# A nanobody against a Lachnospiraceae DUF3795 protein

The target is a DUF3795 domain-containing protein from Lachnospiraceae.

Target sequence: MKKAHQIGMKAYNAEQEEKARILDILLAGYNDGRKKTLFCVAVYLLDLQDLQAVLRQIEDRADLETLTLKEKSAFAAWLLKAAAAKNNIELKLRKKK

Starting nanobody, numbered sequentially along the chain: EVQLVESGGGLVQPGGSLRLSCAASGFDFDNSIMSWVRQAPGKGLEWVADIMIDTGRTYYVDSVKGRFTISRDNAKKSLYLQMNSLRAEDTAVYYCARPGGYRPEKITRRHRGQGTLVTVSS

A model of the two together, with the target as the first chain:
């Protein structure tokens, strides 16, 4: 009851804090000026485990330090979209008129 | 050339305090996420804290929350770690690091200083 709710809120808050940290890392290191909305939506919709796997895949890339910001940004975006697609989540980023 | 120089380590009793400093040069410090990482004797690197650029938001590993405070001074191109209520398990070499990564073991040596030793012992 109240105890179970409080424990659930602590676990939820810890998860949201880690997601916030992941978003800040993506925005600082992998945003070429055009990815803020994509990164925000992906962090909101994807599970923490999937987000952690994306960051690990980025950091495991052997030639990462030779990439331009544009190339890093495209790679991060591609991985986030692939993770979303695997979970049947659409990262809608286009404006509708 | 990127340079990061840590200082302020030393021997301190449990419950004591230390303030670490890191002088940075050779890169755009103001627009870099900065981190503290540490390596205890015989252990791997452990991420300790991040400080972000736009919001100044800070993140800490659970074991140091409420005891350690990361801060920066962009005018002095300096990063700080205030460590209070020190415990024996805080004994480690502390490194200032640029850029902050998700996994501390992927921080290369050219993106961190040589470290400053903190020993917490009776």
């Amino acid at each position: 009851m109240k105890k179970a709710h409080q424990i659930g809120m602590k676990a939820y808050n810890a998860e949201q804090e880690e997601k916030a940290r992941i978003l800040d890392i993506l925005l600082a290191g992998y945003n070429d000026g055009r990815k803020k909305t994509l990164f925000c939506v992906a962090v909101y919709l994807l599970d923490l485990q999937d987000l952690q796997a994306v960051l690990r895949q980025i950091e495991d890339r052997a030639d990462l330090e030779t990439l331009t910001l544009k190339e890093k940004s495209a790679f991060a975006a591609w991985l986030l979209k692939a993770a979303a697609a695997k979970n049947n989540i659409e990262l809608k980023l286009r404006k509708k008129k | 050339e990127v340079q990061l120089v840590e200082s302020g380590g030393g021997l301190v009793q449990p419950g004591g305090s230390l303030r670490l400093s890191c002088a940075a040069s050779g890169f755009d410090f103001d627009n870099s996420i900065m981190s503290w990482v540490r390596q205890a004797p015989g252990k791997g690197l452990e991420w300790v804290a991040d400080i972000m650029i736009d919001t100044g938001r800070t993140y800490y590993v659970d074991s140091v929350k409420g005891r350690f405070t990361i801060s920066r001074d962009n005018a002095k191109k300096s990063l700080y770690l205030q460590m209070n209520s020190l415990r024996a398990e805080d004994t480690a070499v502390y490194y200032c690091a640029r850029p902050g990564g998700y996994r501390p073991e992927k921080i290369t040596r050219r993106h961190r200083g040589q470290g400053t030793l903190v020993t917490v012992s009776s």

Every structure here is predicted, and every effect on binding is computed from those models rather than measured.

## The CDR2 face

What happens with p.Tyr59Gln and p.Lys106Arg together? In the starting design, our first reference, binder Tyr59 lies against target Glu17, Ala20 and Arg21 and hydrogen-bonds to Asp24. Binder Lys106 touches target Glu59 and forms a salt bridge with Asp60.

Prediction: Computed binding goes down sharply, and the mutant cannot be placed reliably. Glutamine may cover the target helix less well than a ring, but either substitution could be responsible.

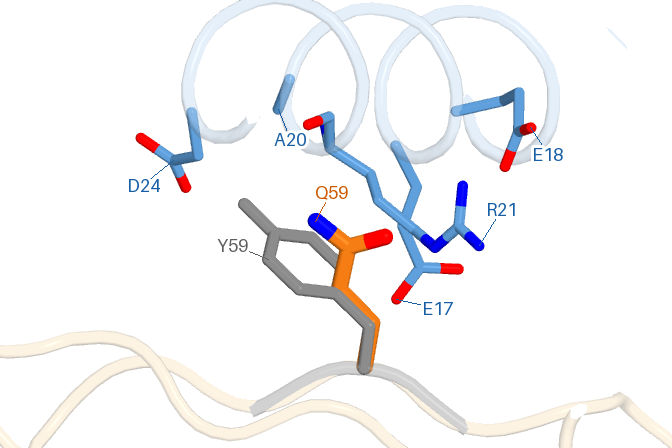
Binder p.Tyr59Gln overlaid on the reference pose, with the old side chain gray, the new one orange, and target Glu17, Glu18, Ala20, Arg21 and Asp24 blue. Each close-up shows one of several predicted models, with close polar atoms joined by dashes; some don't hold up in repeat predictions, and the text doesn't count them.

What about p.Tyr59Phe alone, which keeps the ring and removes the hydroxyl that reaches target Asp24?

Prediction: The calculation strongly disfavors it and finds no dependable binding mode. Since only the hydroxyl differs, its hydrogen bond probably helps position CDR2.

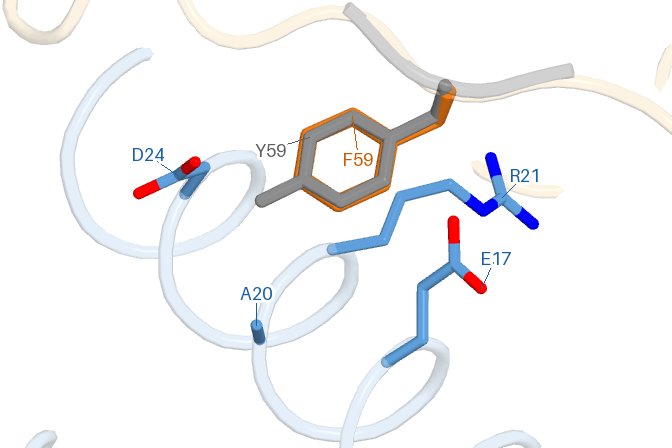
Binder p.Tyr59Phe beside target Glu17, Ala20, Arg21 and Asp24.

How do p.Asp50Met and p.Arg57Asn fare? Binder Asp50 forms a salt bridge with target Arg21, and binder Arg57 forms another with target Asp24.

Prediction: The pair is predicted to weaken binding greatly, leaving the pose uncertain. Removing complementary charges is a likely cause, though their shares cannot be separated.

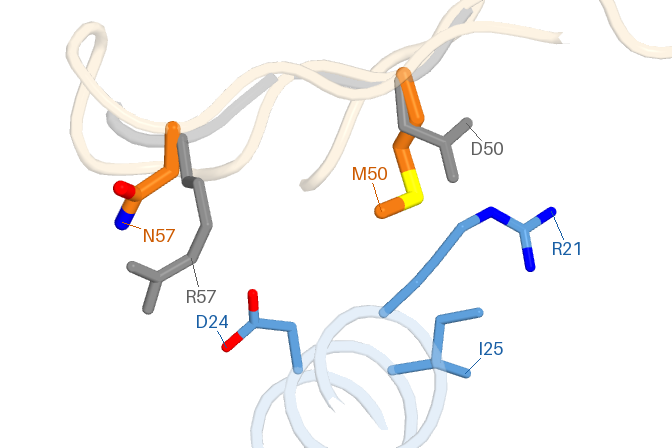
Binder p.Asp50Met and p.Arg57Asn overlaid on the reference pose, with target Arg21, Asp24 and Ile25.

Binder Met52 rests against target Asp24. What follows from p.Met52Ser?

Prediction: Computed binding stays about level, and the reference stands. Serine hydrogen-bonds to target Asp24, which may make up for the lost packing.

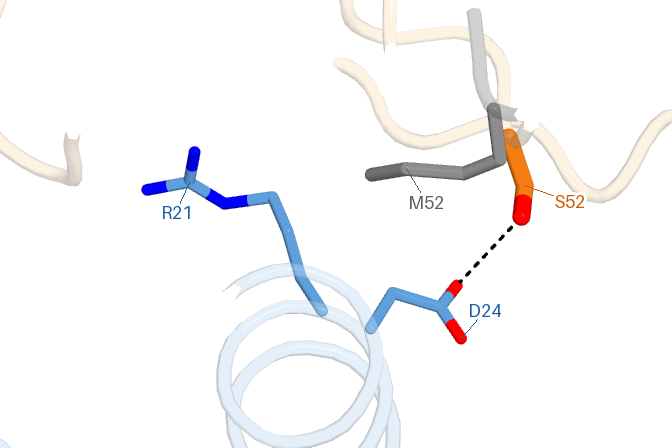
Binder p.Met52Ser near target Arg21 and Asp24.

## CDR3 and its CDR2 neighbors

Binder Pro99, in CDR3, has no consistent contact with the target. What does p.Pro99Met do?

Prediction: Computed binding goes up, and this mutant becomes the reference. Methionine makes no consistent contact either, and binder Tyr102 stops touching target Ile25, so the contacts do not explain the gain. Releasing proline's backbone constraint might let the loop settle differently.

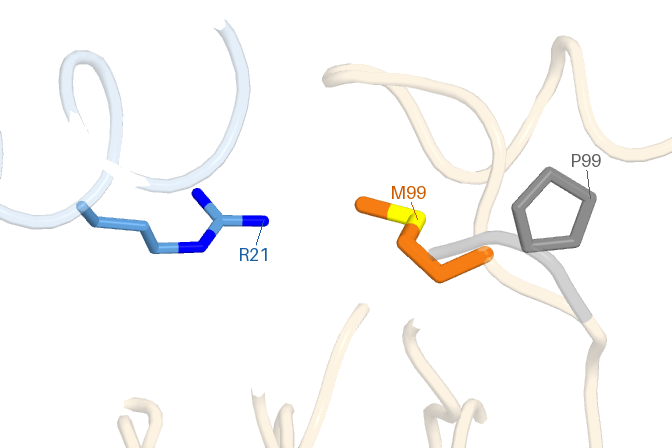
Binder p.Pro99Met with target Arg21.

What if p.Tyr59Trp comes with p.Tyr102Phe? Binder Tyr59 covers target Glu17, Ala20, Arg21 and Asp24, hydrogen-bonding to the last. Binder Tyr102 nestles among target Arg21, Ile22, Gln52 and Leu55, with hydrogen bonds to Glu18 and Gln52 and, through its backbone, to Glu59.

Prediction: The mutant is heavily disfavored by the calculation and has no reliable pose. Both hydroxyls are gone, but losing the one at binder position 59 is already costly alone, so the effect of Phe102 remains unknown.

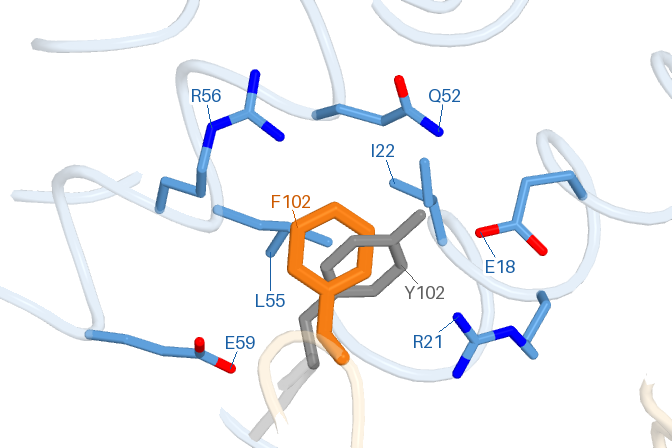
Binder p.Tyr102Phe among target Glu18, Arg21, Ile22, Gln52, Leu55 and Glu59.

Where do p.Arg57Tyr and p.Gly101Leu lead? Binder Arg57 pairs with target Asp24, while binder Gly101 only grazes target Ile25 and Glu59.

Prediction: Computed binding is essentially unchanged, and neither substitution is kept. Tyr57 finds no lasting partner, Leu101 leans on target Glu59, and binder Tyr102 regains target Ile25. Either the new packing offsets the lost salt bridge, or that bridge contributes little.

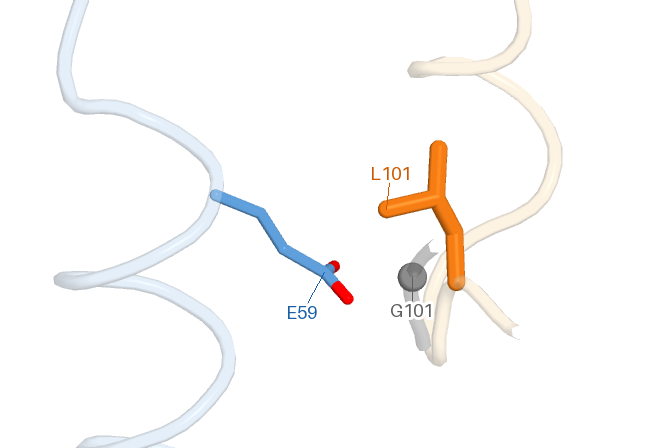
Binder p.Gly101Leu beside target Glu59.

How does the target respond to p.Tyr102Glu, which replaces the ring lying among its Arg21, Ile22, Gln52 and Leu55?

Prediction: Computed binding goes down steeply, with no trustworthy pose. A carboxylate probably suits this site poorly, offering little surface to target Ile22 and Leu55 and bringing negative charge near Glu18.

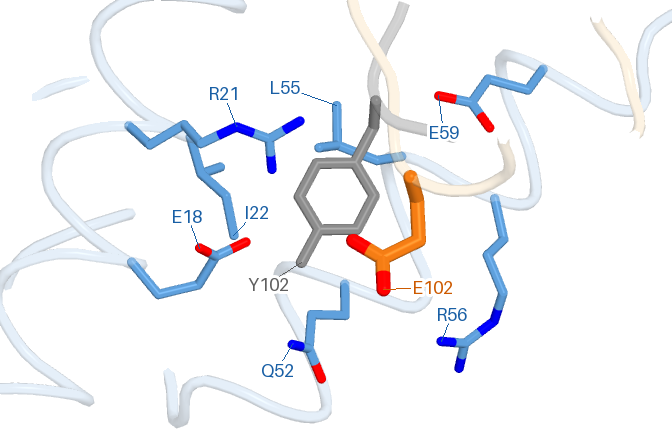
Binder p.Tyr102Glu among target Glu18, Arg21, Ile22, Gln52 and Leu55.

What comes of p.Tyr59Pro with p.Gly101Asn? Binder Tyr59 spans the target helix from Glu17 to Asp24, and binder Gly101 brushes target Ile25 and Glu59.

Prediction: This mutant is predicted to weaken binding. Pro59 loses the tyrosine's contacts, and Asn101 only skims target Arg21, Ile25 and Glu59. Binder Ile33 and Met99 now reach target Asp24 and Ile25, respectively, and the backbone of binder Tyr102 hydrogen-bonds to target Arg21. These additions may explain why the loss is milder than with other Tyr59 mutants.

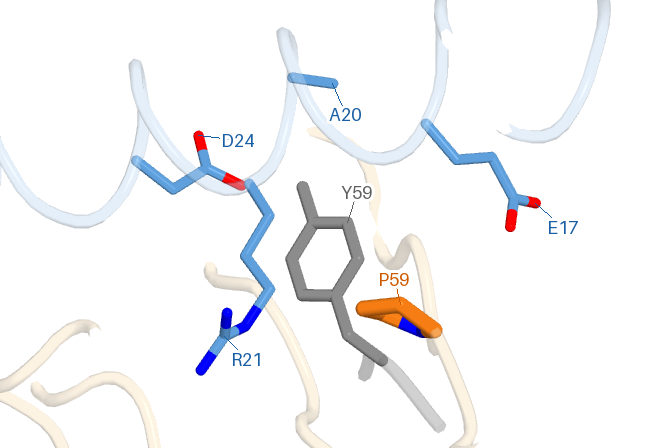
Binder p.Tyr59Pro opposite target Glu17, Ala20, Arg21 and Asp24.

And p.Ile53Trp with p.Arg57His? Binder Ile53 hardly reaches target Ala28, and binder Arg57 bridges to target Asp24.

Prediction: The calculation strongly disfavors the pair and cannot settle on a pose. Because another mutant tolerates losing Arg57, crowding by tryptophan is plausible, although histidine may also contribute.

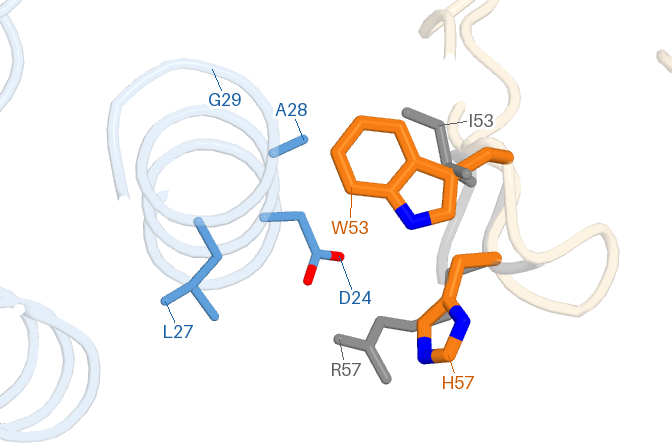
Binder p.Ile53Trp and p.Arg57His overlaid on the reference pose, with target Asp24, Leu27, Ala28 and Gly29.

What does p.Arg103Lys change? Binder Arg103 lies along target Arg56 and hydrogen-bonds to that residue's backbone. It also forms a salt bridge with target Asp60, while its own backbone bonds to target Glu59.

Prediction: Computed binding goes down. Lysine retains only the packing against target Arg56, suggesting that arginine's reach and branched hydrogen-bonding group matter beyond its charge.

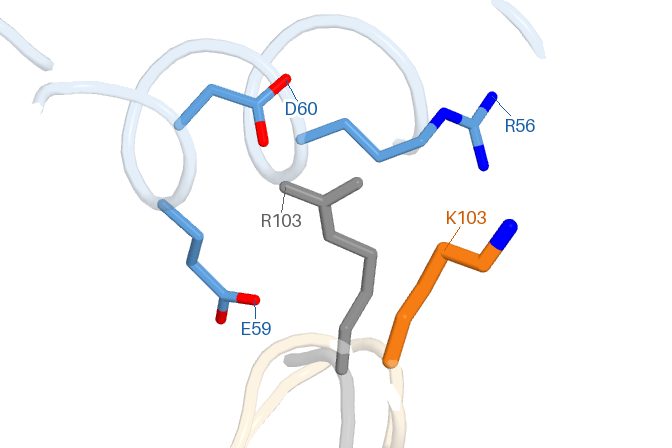
Binder p.Arg103Lys with target Arg56, Glu59 and Asp60.

What happens when p.Arg57Lys accompanies p.Tyr102Glu? The arginine pairs with target Asp24, and the tyrosine links target Glu18 and Ile22 on one helix with Gln52 and Leu55 on another.

Prediction: Binding is predicted to weaken greatly, and no convincing pose emerges. Glu102 does as much alone, so this says little about Lys57.

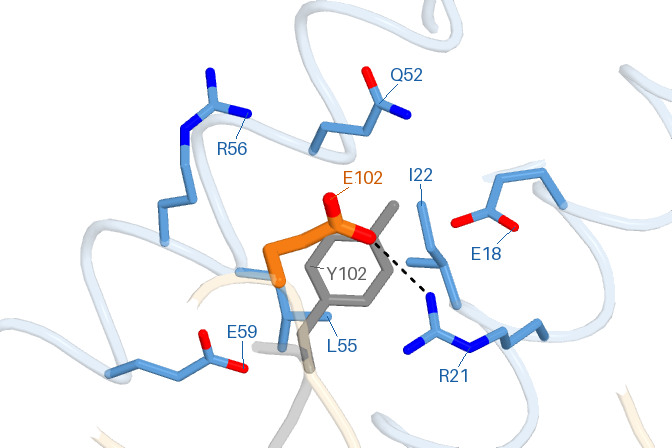
Binder p.Tyr102Glu with target Glu18, Arg21, Ile22, Gln52, Leu55 and Glu59.

## Around target Asp24 and Ile25

How do p.Met52Phe and p.Gly100Val fare together? Binder Met52 touches target Asp24, and binder Gly100 has no regular target partner.

Prediction: The pair is favored by the calculation and joins Met99 in the reference. Phe52 covers target Asp24 and Ile25. Binder Met99 and Tyr102 also meet Ile25, and binder Lys106 gains a hydrogen bond to the backbone of target Glu59, while binder Ile33 leaves target Ala28. Val100 makes no lasting contact. Hydrophobic packing around Ile25 may explain the gain, but this mutant cannot apportion the credit.

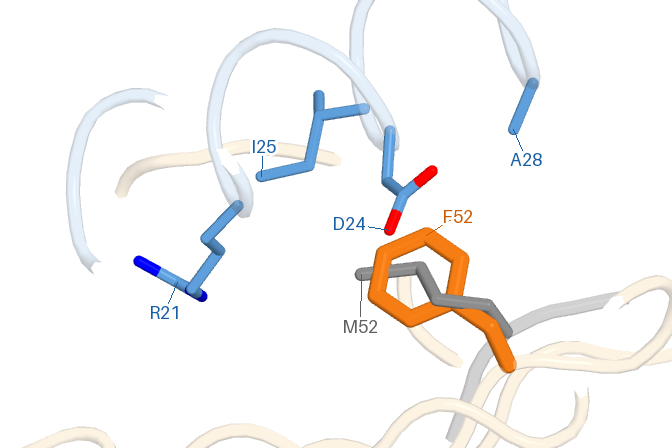
Binder p.Met52Phe facing target Arg21, Asp24, Ile25 and Ala28.

What about p.Asp50Trp with p.Arg57Asn, replacing the salt-bridge partners of target Arg21 and Asp24?

Prediction: Computed binding goes far down, and the pose becomes unreliable. Lost charge pairing could again be the reason. Both Asp50 mutants also carry Asn57, however, so neither isolates the aspartate's role.

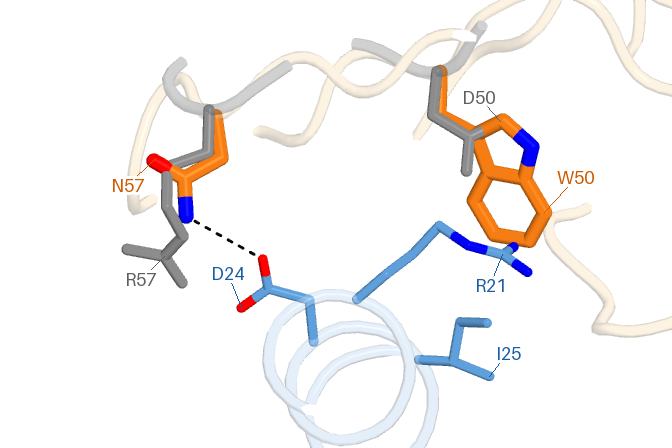
Binder p.Asp50Trp and p.Arg57Asn near target Arg21, Asp24 and Ile25.

Binder Phe52 sits against target Asp24 and Ile25. What does p.Phe52Met do while binder Val100 stays in place?

Prediction: The reversal is disfavored by the calculation, so Phe52 remains. Methionine touches target Asp24 but misses Ile25, although binder Ile33 recovers target Ala28. This isolates a predicted benefit of phenylalanine, probably from its broader nonpolar surface.

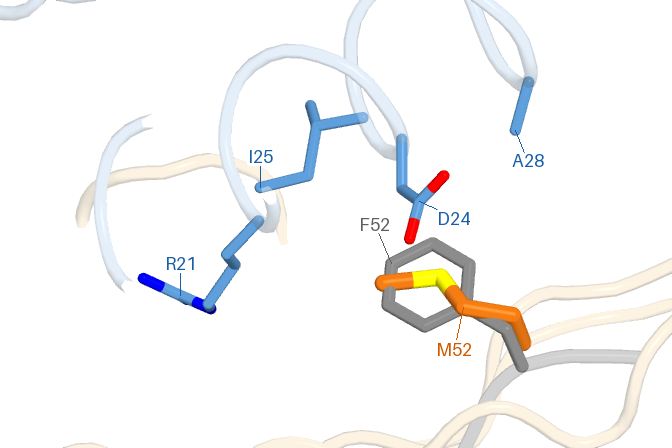
Binder p.Phe52Met facing target Arg21, Asp24, Ile25 and Ala28.

## The CDR3 edge near target Glu59

What follows from p.Lys106Leu and p.Arg109Ser? Binder Lys106 rests on target Glu59, hydrogen-bonds to its backbone and pairs with Asp60. Binder Arg109 has no persistent target contact.

Prediction: The pair is predicted to strengthen binding, and both substitutions are kept. Leu106 retains only the packing against target Glu59, and Ser109 has no stable partner. The contacts do not explain the improvement, and either substitution could account for it.

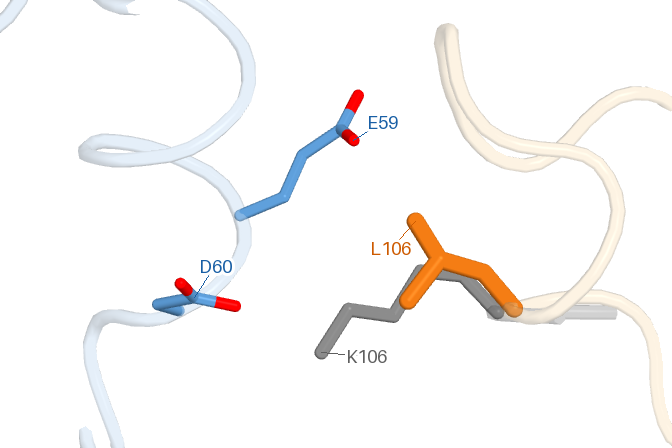
Binder p.Lys106Leu beside target Glu59 and Asp60.

## The whole interface

The best design overall carries p.Met52Phe, p.Pro99Met, p.Gly100Val, p.Lys106Leu and p.Arg109Ser. The calculation favors it greatly over the start, with moderate confidence in its modelled interface.

Final sequence: EVQLVESGGGLVQPGGSLRLSCAASGFDFDNSIMSWVRQAPGKGLEWVADIFIDTGRTYYVDSVKGRFTISRDNAKKSLYLQMNSLRAEDTAVYYCARMVGYRPELITSRHRGQGTLVTVSS

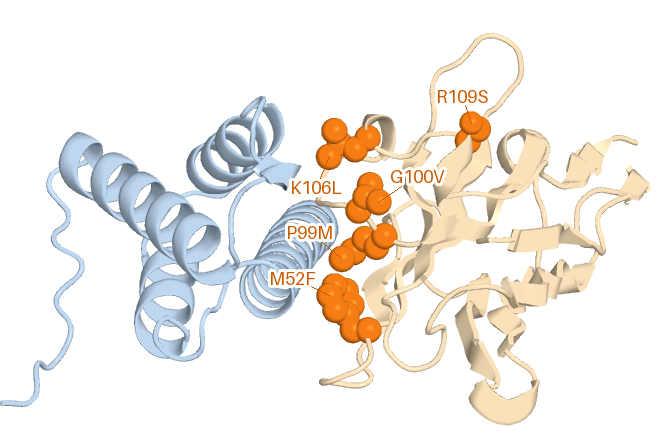
The final complex, with the target pale blue, the binder pale orange, and side chains that differ from the start as orange spheres.

What does this target want from a binder? The predictions favor two tyrosines that combine packing with hydrogen bonds: binder Tyr59 along the target helix bearing Asp24, and binder Tyr102 among target Glu18, Ile22, Gln52 and Leu55. They prefer arginine at binder position 103, facing target Glu59 and Asp60, and phenylalanine at binder position 52, joining Met99 and Tyr102 around target Ile25.

The favored design also keeps binder Trp47 and Asp50 against target Arg21, binder Arg57 against target Asp24, and binder Lys65 against target Glu17. Trp47 and Lys65 are untested, Arg57 can be replaced in at least one combination, and binder position 106 need not be charged.

The predictions argue against replacing binder Tyr59, even with phenylalanine, placing an acid at 102, shortening Arg103 to lysine, or removing the charges at 50 and 57 together. With less certainty, they also discourage a bulky side chain at binder position 53.